Mutational analysis of a minibinder against a Band 7 domain-containing protein

The target is a Band 7 domain-containing protein from Alphaproteobacteria.

Target sequence: MERAFGWIGEIFQTLMKLFPWLVIVPATHEGVAFVWGRHIRRWKPGLHWYWPVATQYKTIAVVRQTQLIQSKVVMTKDMQTVIAGALVTYYIDDVIAALAQIADLASDVMERSQGAIYEVISKHTLEEIQADRQAFKDKLTERCCEALDGYGVKIIQVQLTEFAPARALAINTRGAIGQYAMWTGF

Starting binder sequence: SEELRRRRVEKIKAIMQRLIAKLQALYEAQGYSPESKKALQDAQAAYQRFVETDSIKQAIKDMLALVLKYDDPAISKHLINAFMAMLNVLDQ

Predicted starting complex, target first:
């Protein structure tokens, strides 16, 4: 007898799905809500009402993330060969645009940023890059933003994690050959 | 990994085939309406493109475009369910 009343509670819980319900989108997330017969709705952080029977949603973490750009040998404008690696810091500022790229967003960020970084390095002399590292960093950031336009991400900064000339053999003739050869990636 | 990618491809194919089956049933239930026919044709075209290319990225884009295109709740229900199922495959 008492256990028969337990199924009444289960039926009541199922019927509650017919009423509107609240969800809290955390400050670190944004939501994308799919409602029957309507287009996609963006949910900013905060409280949102929805009908559980007709609404599905996904919350996506939009907080800052980092993508490592593996070091590569590239050439400057003045034909100097350098090893360049970077760390790209970004966040998602348009969850709907990012959703369209969700299958490979991180690899797209990596590949397009790498191409942008390579392009900027090739348009500057080694002296220009070393004279004002902050201005060069700002240029890298700007170009990466342009390369990822429409992907729903915002590039905060591009930091060079490795940047060194790759002319070790010429340097090595000055008496410390073994040490210098190791860092040029021979 | 390639194994993970192949599992995802097979699961997405199954999801799209179920969508097509549900849209076919809806088309018949609505008395062969033009809008349900168009939705069925669009889903079949997206499935065919996926079979030919094996591009999960393109399949996600195609399905998102379909979700945005149709306002009929009966059609939209099936499109949204399929799209959400595809996203869940990517989370695994």
């Amino acid at each position: 007898m008492e256990r028969a009343f337990g199924w009444i509670g289960e039926i009541f819980q199922t019927l509650m799905k017919l009423f509107p319900w609240l969800v809290i989108v955390p400050a670190t997330h944004e939501g994308v809500a799919f409602v029957w017969g309507r287009h996609i709705r963006r949910w900013k952080p905060g409280l949102h009402w929805y009908w559980p029977v007709a609404t599905q949603y996904k919350t996506i973490a939009v907080v800052r993330q980092t993508q490592l750009i593996q070091s590569k040998v590239v050439m400057t404008k003045d034909m100097q060969t350098v090893i360049a690696g970077a760390l790209v810091t970004y966040y998602i500022d348009d969850v709907i645009a990012a959703l369209a790229q969700i299958a490979d967003l991180a690899s797209d960020v990596m590949e397009r940023s790498q191409g942008a970084i390579y392009e900027v390095i090739s348009k500057h002399t080694l002296e220009e890059i070393q004279a004002d590292r902050q201005a060069f960093k700002d240029k890298l950031t700007e170009r990466c933003c342009e390369a990822l336009d429409g992907y729903g991400v915002k590039i905060i900064q591009v930091q060079l994690t490795e940047f060194a000339p790759a002319r070790a053999l010429a340097i090595n003739t000055r008496g410390a050959i073994g040490q210098y050869a190791m860092w040029t990636g021979f | 990994s390639e194994e993970l990618r192949r599992r995802r491809v097979e699961k997405i194919k199954a999801i799209m085939q179920r969508l097509i089956a549900k849209l076919q049933a809806l088309y018949e239930a609505q008395g062969y309406s033009p809008e349900s026919k168009k939705a069925l044709q669009d889903a079949q075209a997206a499935y065919q493109r996926f079979v030919e290319t094996d591009s999960i990225k393109q399949a996600i884009k195609d399905m998102l475009a379909l979700v945005l295109k149709y306002d009929d709740p009966a059609i939209s229900k099936h499109l949204i369910n399929a799209f959400m199922a595809m996203l869940n495959v990517l989370d695994q």

All structures are computed, and every effect on binding is a prediction, not a measurement.

Predicted binding after the binder mutations Lys61→Leu, Lys77→Ile and Ile80→Phe is greatly reduced from the starting design, which remains the parent. In the parent, Lys61 is marginal, Lys77 lies against target Trp36, and Ile80 meets target Phe34 and Trp36. The variant has no reliable pose, so crowding of these rings by phenylalanine is only a possibility.

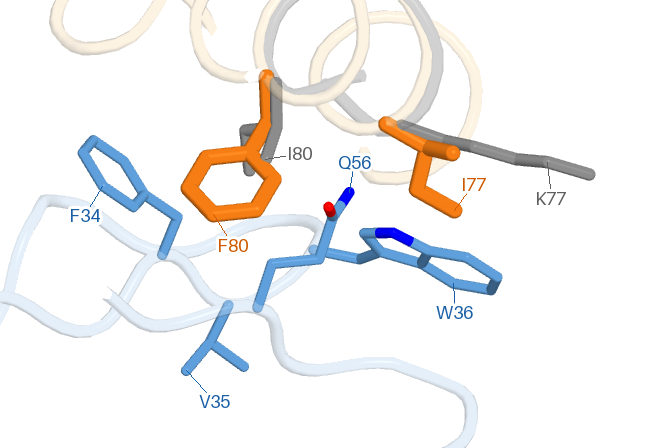
Ile80→Phe and Lys77→Ile are overlaid on the parent's pose, with old side chains gray, new ones orange, and target Phe34, Val35, Trp36 and Gln56 blue. In every panel, a dashed line is a polar contact in that particular model; the description keeps to bonds found in a majority of the models.

With Lys57→Ile, Asn81→Asp and Leu90→Tyr, computed affinity falls far below the parent's. The original residues contact target Asp104 and Asp108, Gln56, and Ala103, respectively. Isoleucine cannot replace the lysine's salt bridges to the aspartates, a plausible cost, although the new complex is too uncertain to confirm it.

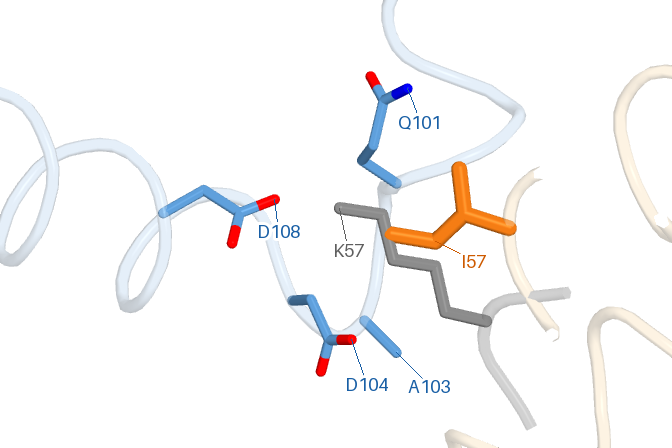
Lys57→Ile is shown with target Gln101, Asp104 and Asp108.

Bearing Ile80→Glu and Asp91→Glu, the binder is predicted to bind less strongly. Its placement is uncertain, but Glu91 keeps the charge that pairs with target Lys58. The likelier cause is Glu80, which brings a carboxylate to the nonpolar rings of target Phe34 and Trp36.

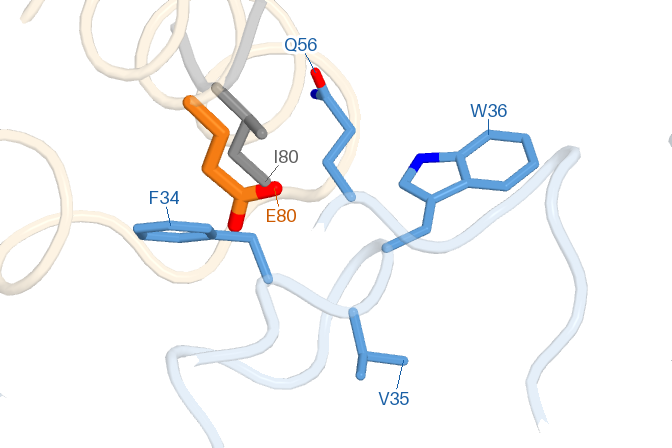
Ile80→Glu is shown with target Phe34, Trp36 and Gln56.

For Leu68→Tyr, Lys77→Phe and Met84→Thr, modelled binding is down. In the parent, Leu68 touches target Ile40, Lys77 touches target Trp36, and Met84 reaches target Phe34 and Gln56. Threonine may be too short to replace methionine there, but no dependable complex emerges to show this.

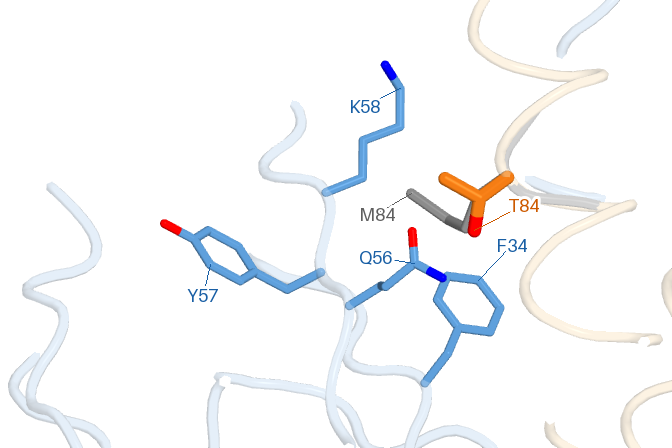
Met84→Thr is overlaid on the parent's pose near target Phe34, Gln56 and Tyr57.

Introducing Asp71→Ala and Asn81→Glu is expected to lower binding sharply. The parent's Asp71 hydrogen-bonds to target His39, and its Asn81 to target Gln56. Alanine removes one polar group, while glutamate lengthens and charges the other. Without a credible pose, their effects cannot be separated.

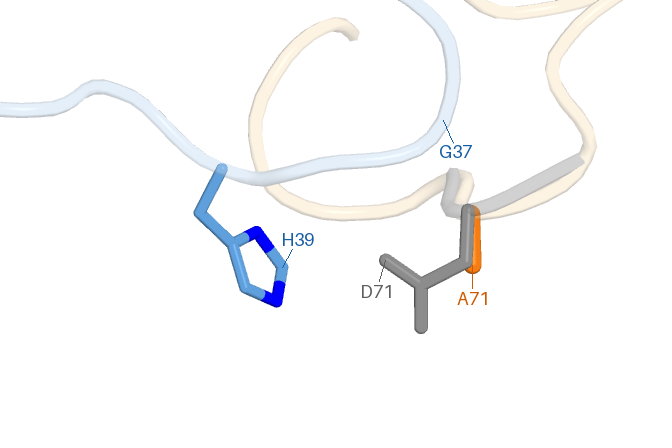
Asp71→Ala is overlaid on the parent's pose beside target Gly37 and His39.

After Lys61→Tyr, Leu68→Val and Ile80→Phe, predicted binding is much reduced. Valine shortens the side chain facing target Ile40, and phenylalanine again adds bulk beside target Phe34 and Trp36. Both Phe80 designs lack a trustworthy pose, which casts suspicion on that mutation without isolating it.

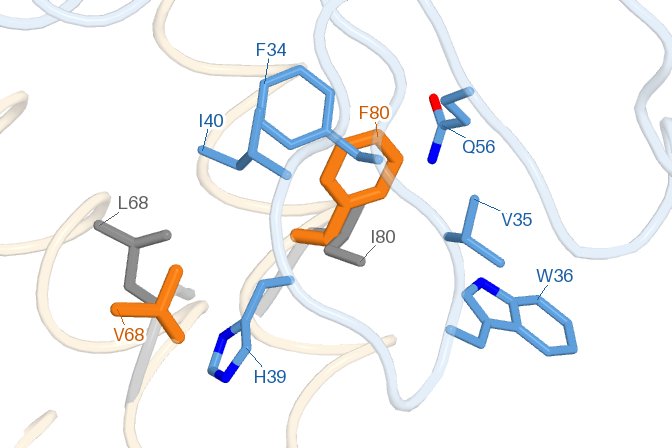
Ile80→Phe and Leu68→Val are overlaid on the parent's pose near target Phe34, Trp36, His39 and Ile40.

With Leu68→Glu and Met84→Phe, computed affinity improves greatly over the parent. Binder Glu68 still lies against target Ile40 and hydrogen-bonds to target His39, where leucine offered only a backbone bond. Binder Phe84 keeps methionine's contacts with target Phe34 and Gln56 and adds Tyr57. Elsewhere, the binder gains packing against target Phe34, Trp36 and Ala100. A polar partner for histidine and a ring among aromatic neighbours may both contribute. This design becomes the parent.

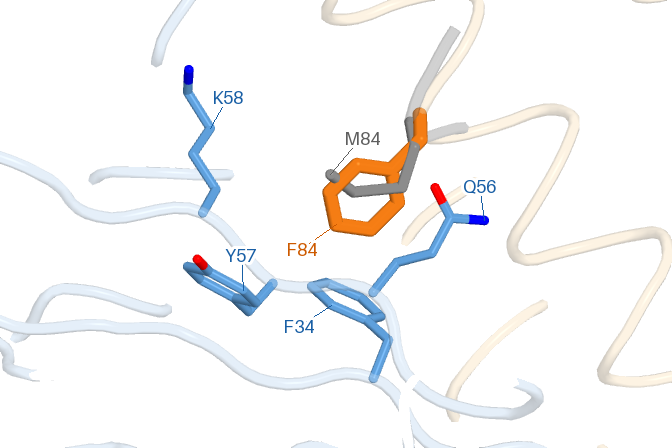
Met84→Phe is shown with target Phe34, Gln56, Tyr57 and Lys58.

Carrying Glu68→Val, Phe84→Met and Leu87→Lys, the binder is predicted to bind far less strongly. No bound arrangement is well defined. Valine's side chain cannot hydrogen-bond to target His39, methionine gives up the ring that reaches target Tyr57, and lysine places a charge near target Leu99 and Lys58. Any of these could be costly.

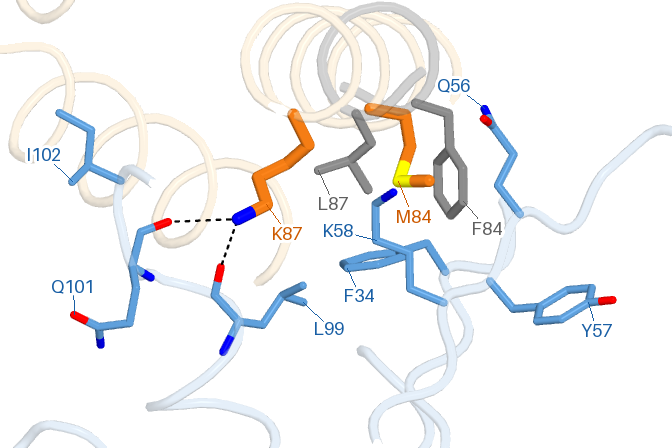
Phe84→Met and Leu87→Lys are shown with target Phe34, Tyr57, Lys58 and Leu99.

For Ile60→Phe and Asn81→Asp, modelled binding is essentially flat. Binder Phe60 rests on target Ile102 and Ala103, which isoleucine only grazes, and Asp81 preserves the hydrogen bond to target Gln56. Lost contacts with target Val35, Ala100 and Gln101 may offset the added packing. Neither mutation is kept.

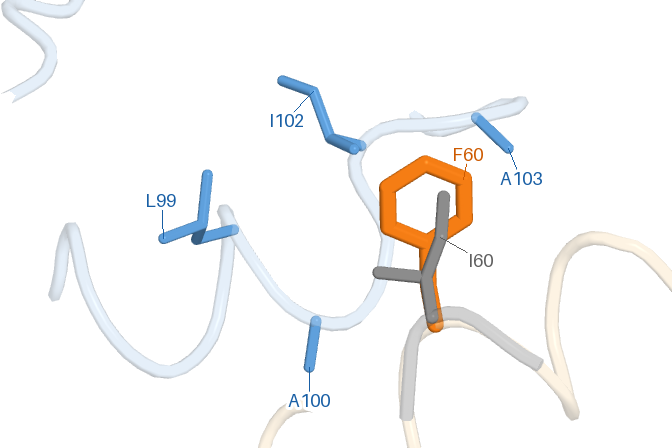
Ile60→Phe is shown with target Leu99, Ala100, Ile102 and Ala103.

Introducing Leu64→Pro and Glu68→Gln is expected to lower binding severely. The parent's Leu64, in helix 3, sits against target Phe34, Ile40 and Ala100. Proline probably distorts that helix, and glutamine removes the charge beside target His39, though the variant cannot be reliably placed.

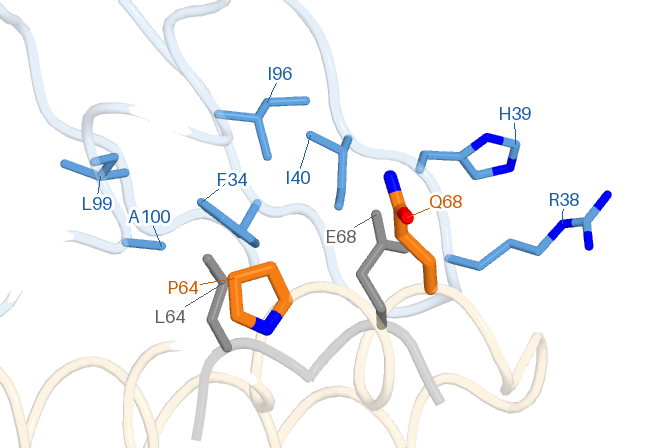
Leu64→Pro and Glu68→Gln are shown with target Phe34, His39, Ile40 and Ala100.

Predicted binding after Leu64→Met and Tyr70→Phe is improved. Binder Met64 retains target Ile40 and Ala100 and exchanges Phe34 for Leu99, while binder Ile60 now settles against target Ala100. Flexible methionine may fit this nonpolar surface better. Binder loop position 70 makes no persistent contact before or after, but an indirect effect is possible. Both mutations enter the parent.

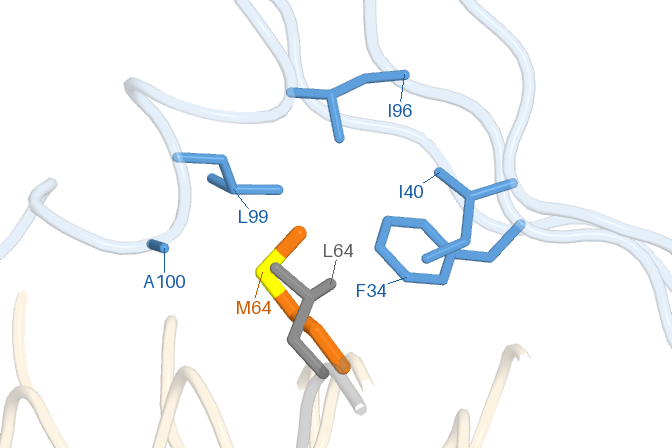
Leu64→Met is shown with target Phe34, Ile40, Leu99 and Ala100.

With Ile60→Leu, Ile80→Met and Leu87→Met, computed affinity is greatly diminished. The parent's Ile60 meets target Ala100, its Leu87 meets target Leu99, and its Ile80 nests among target Phe34, Val35, Trp36 and Gln56. All the replacements are nonpolar, yet the pose becomes uncertain, suggesting that shape matters as well as hydrophobicity.

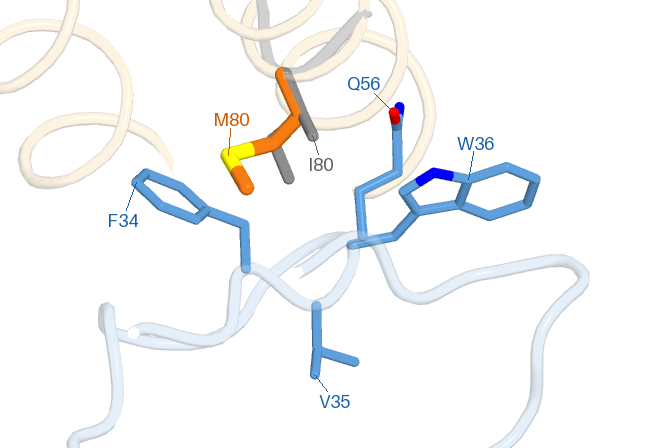
Ile80→Met is overlaid on the parent's pose among target Phe34, Val35, Trp36 and Gln56.

Bearing Glu68→Lys and Asp71→Glu, the binder is predicted to bind much more weakly. Binder Lys68 still touches target Ile40 but loses glutamate's hydrogen bonds to target His39 and the Ile40 backbone. Binder Met64 and Val67 also lose their packing against Ile40. Because position 71 stays marginal, the charge reversal is the likelier cause.

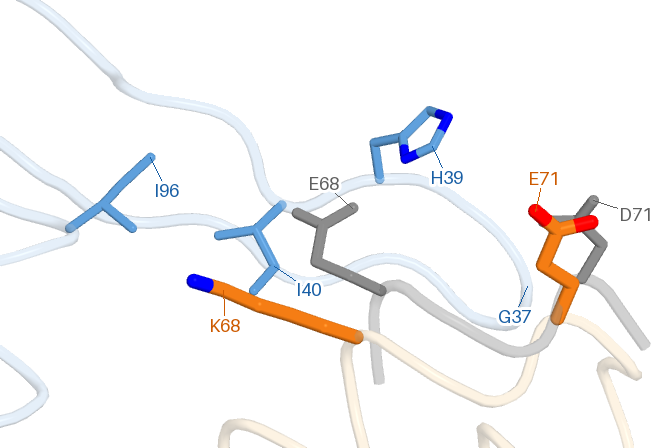
Glu68→Lys and Asp71→Glu are shown with target Gly37, His39 and Ile40.

For Lys57→Gln, Ile60→Glu and Glu68→Lys, modelled binding is steeply down. The design removes the positive partner of target Asp104 and Asp108, charges the side chain facing target Ala100, and repeats the reversal beside target His39. Each is a plausible liability, but no convincing pose distinguishes them.

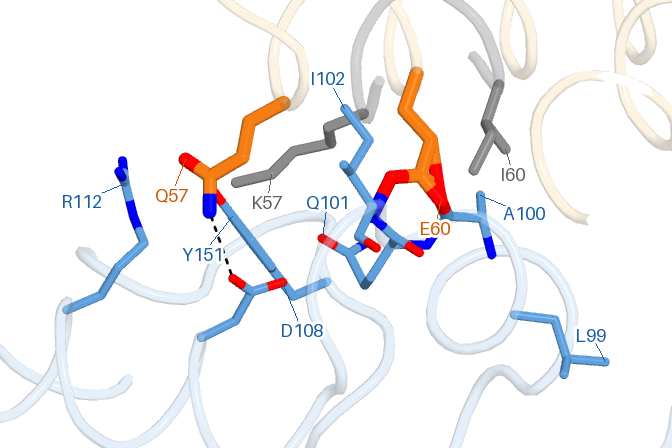
Lys57→Gln and Ile60→Glu are shown with target Ala100, Gln101 and Asp108.

Introducing Ala46→Val, Met64→Leu and Phe84→Lys is expected to lower binding greatly. Binder Ala46 has no lasting target contact, and Leu64 is tolerated in earlier parents. Although the complex is poorly defined, this points to Lys84, which replaces a ring with a charge beside target Phe34 and Tyr57.

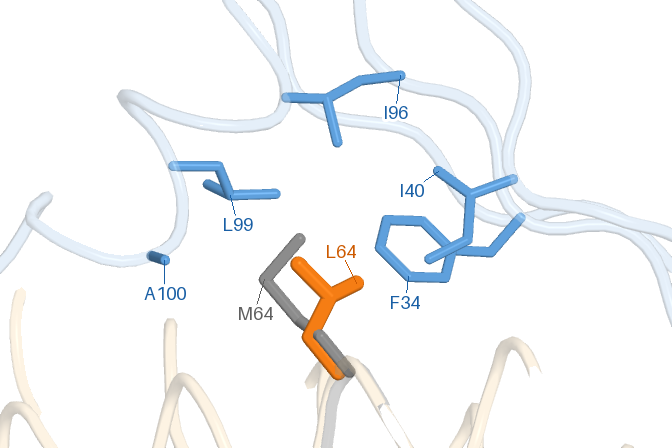
Met64→Leu is overlaid on the parent's pose near target Ile40, Leu99 and Ala100.

After Ile56→Thr and Lys61→Gln, predicted binding is reduced. Binder position 56 loses a glancing contact with target Ala103, while position 61 still only brushes target Ala100 and Gln101. The effect may be indirect, since binder Met64 loses target Leu99 and binder Lys57 loses its salt bridge to target Asp104.

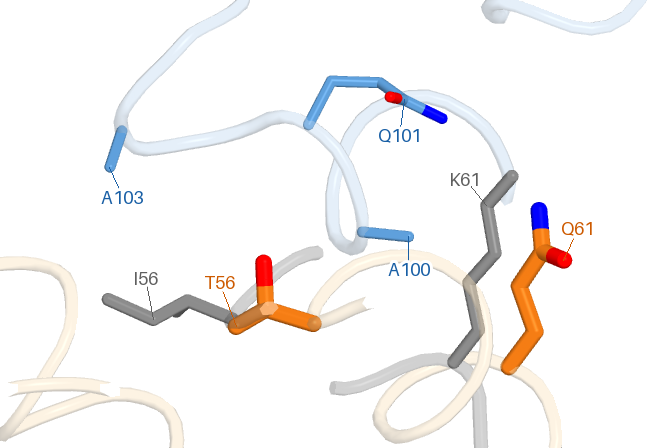
Lys61→Gln and Ile56→Thr are shown with target Ala100, Gln101 and Ala103.

With Lys61→Asp, Glu68→Met and Asp91→Asn, computed affinity drops far below the parent's. Methionine cannot reproduce glutamate's hydrogen bonds to target His39 and Ile40, asparagine cannot form the salt bridge to target Lys58, and aspartate reverses a charge near target Ala100. The uncertain pose leaves their shares unresolved.

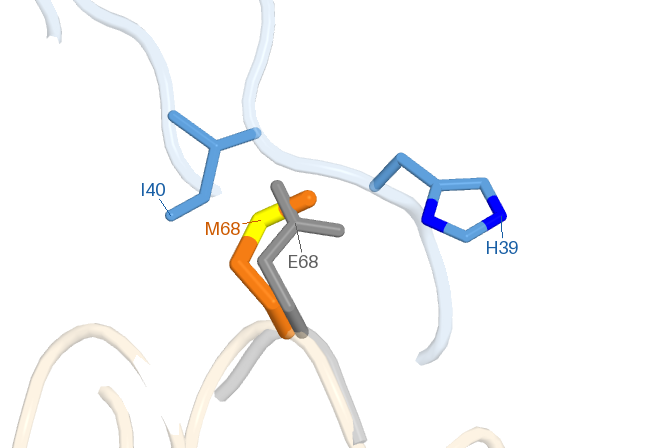
Glu68→Met is overlaid on the parent's pose beside target His39 and Ile40.

Carrying Ala25→Lys, Glu35→Lys and Ile60→Met, the binder is predicted to bind more strongly. Binder Met60 lies against target Ala100 as isoleucine does, neither new lysine contacts the target consistently, and the salt bridge from binder Lys57 to target Asp104 is lost. The contacts do not explain the gain. All three mutations are kept.

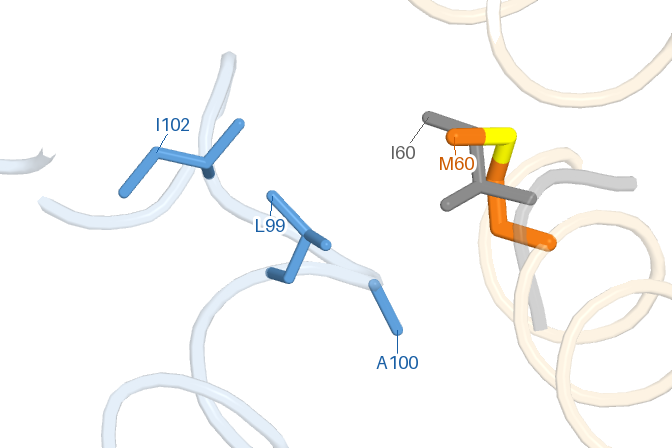
Ile60→Met is shown with target Leu99, Ala100 and Ile102.

This design is the best overall, with predicted binding far above that of the start. It combines Ala25→Lys, Glu35→Lys, Ile60→Met, Leu64→Met, Leu68→Glu, Tyr70→Phe and Met84→Phe, and its interface is modelled with confidence.

Final binder sequence: SEELRRRRVEKIKAIMQRLIAKLQKLYEAQGYSPKSKKALQDAQAAYQRFVETDSIKQAMKDMMALVEKFDDPAISKHLINAFFAMLNVLDQ

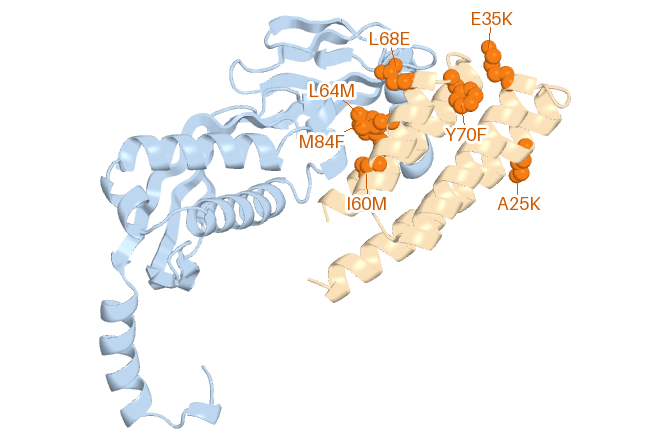
The final complex shows the target in pale blue and the binder in pale orange, with side chains that differ from the start as orange spheres.

Against this target, the predictions favor a closely fitted nonpolar face on binder helices 3 and 4. On helix 4, branched Ile80 fits against target Phe34, Val35 and Trp36, aromatic Phe84 reaches target Phe34 and Tyr57, and Phe83 and Leu87 cover target Leu99. On helix 3, flexible Met64 spans target Ile40, Ile96, Leu99 and Ala100, flanked by binder Val67 and a nonpolar residue at position 60.

Around this face, the predictions favor complementary polar groups: Glu68 for target His39 and the Ile40 backbone, Lys57 for target Asp108, Asp91 for target Lys58, and a short hydrogen-bonding side chain at position 81 for target Gln56. They disfavor designs with charge at binder positions 60, 80, 84 or 87, proline at 64, or replacements for Lys57, Glu68 or Ile80. Because every design changes several residues together, these individual preferences remain inferences.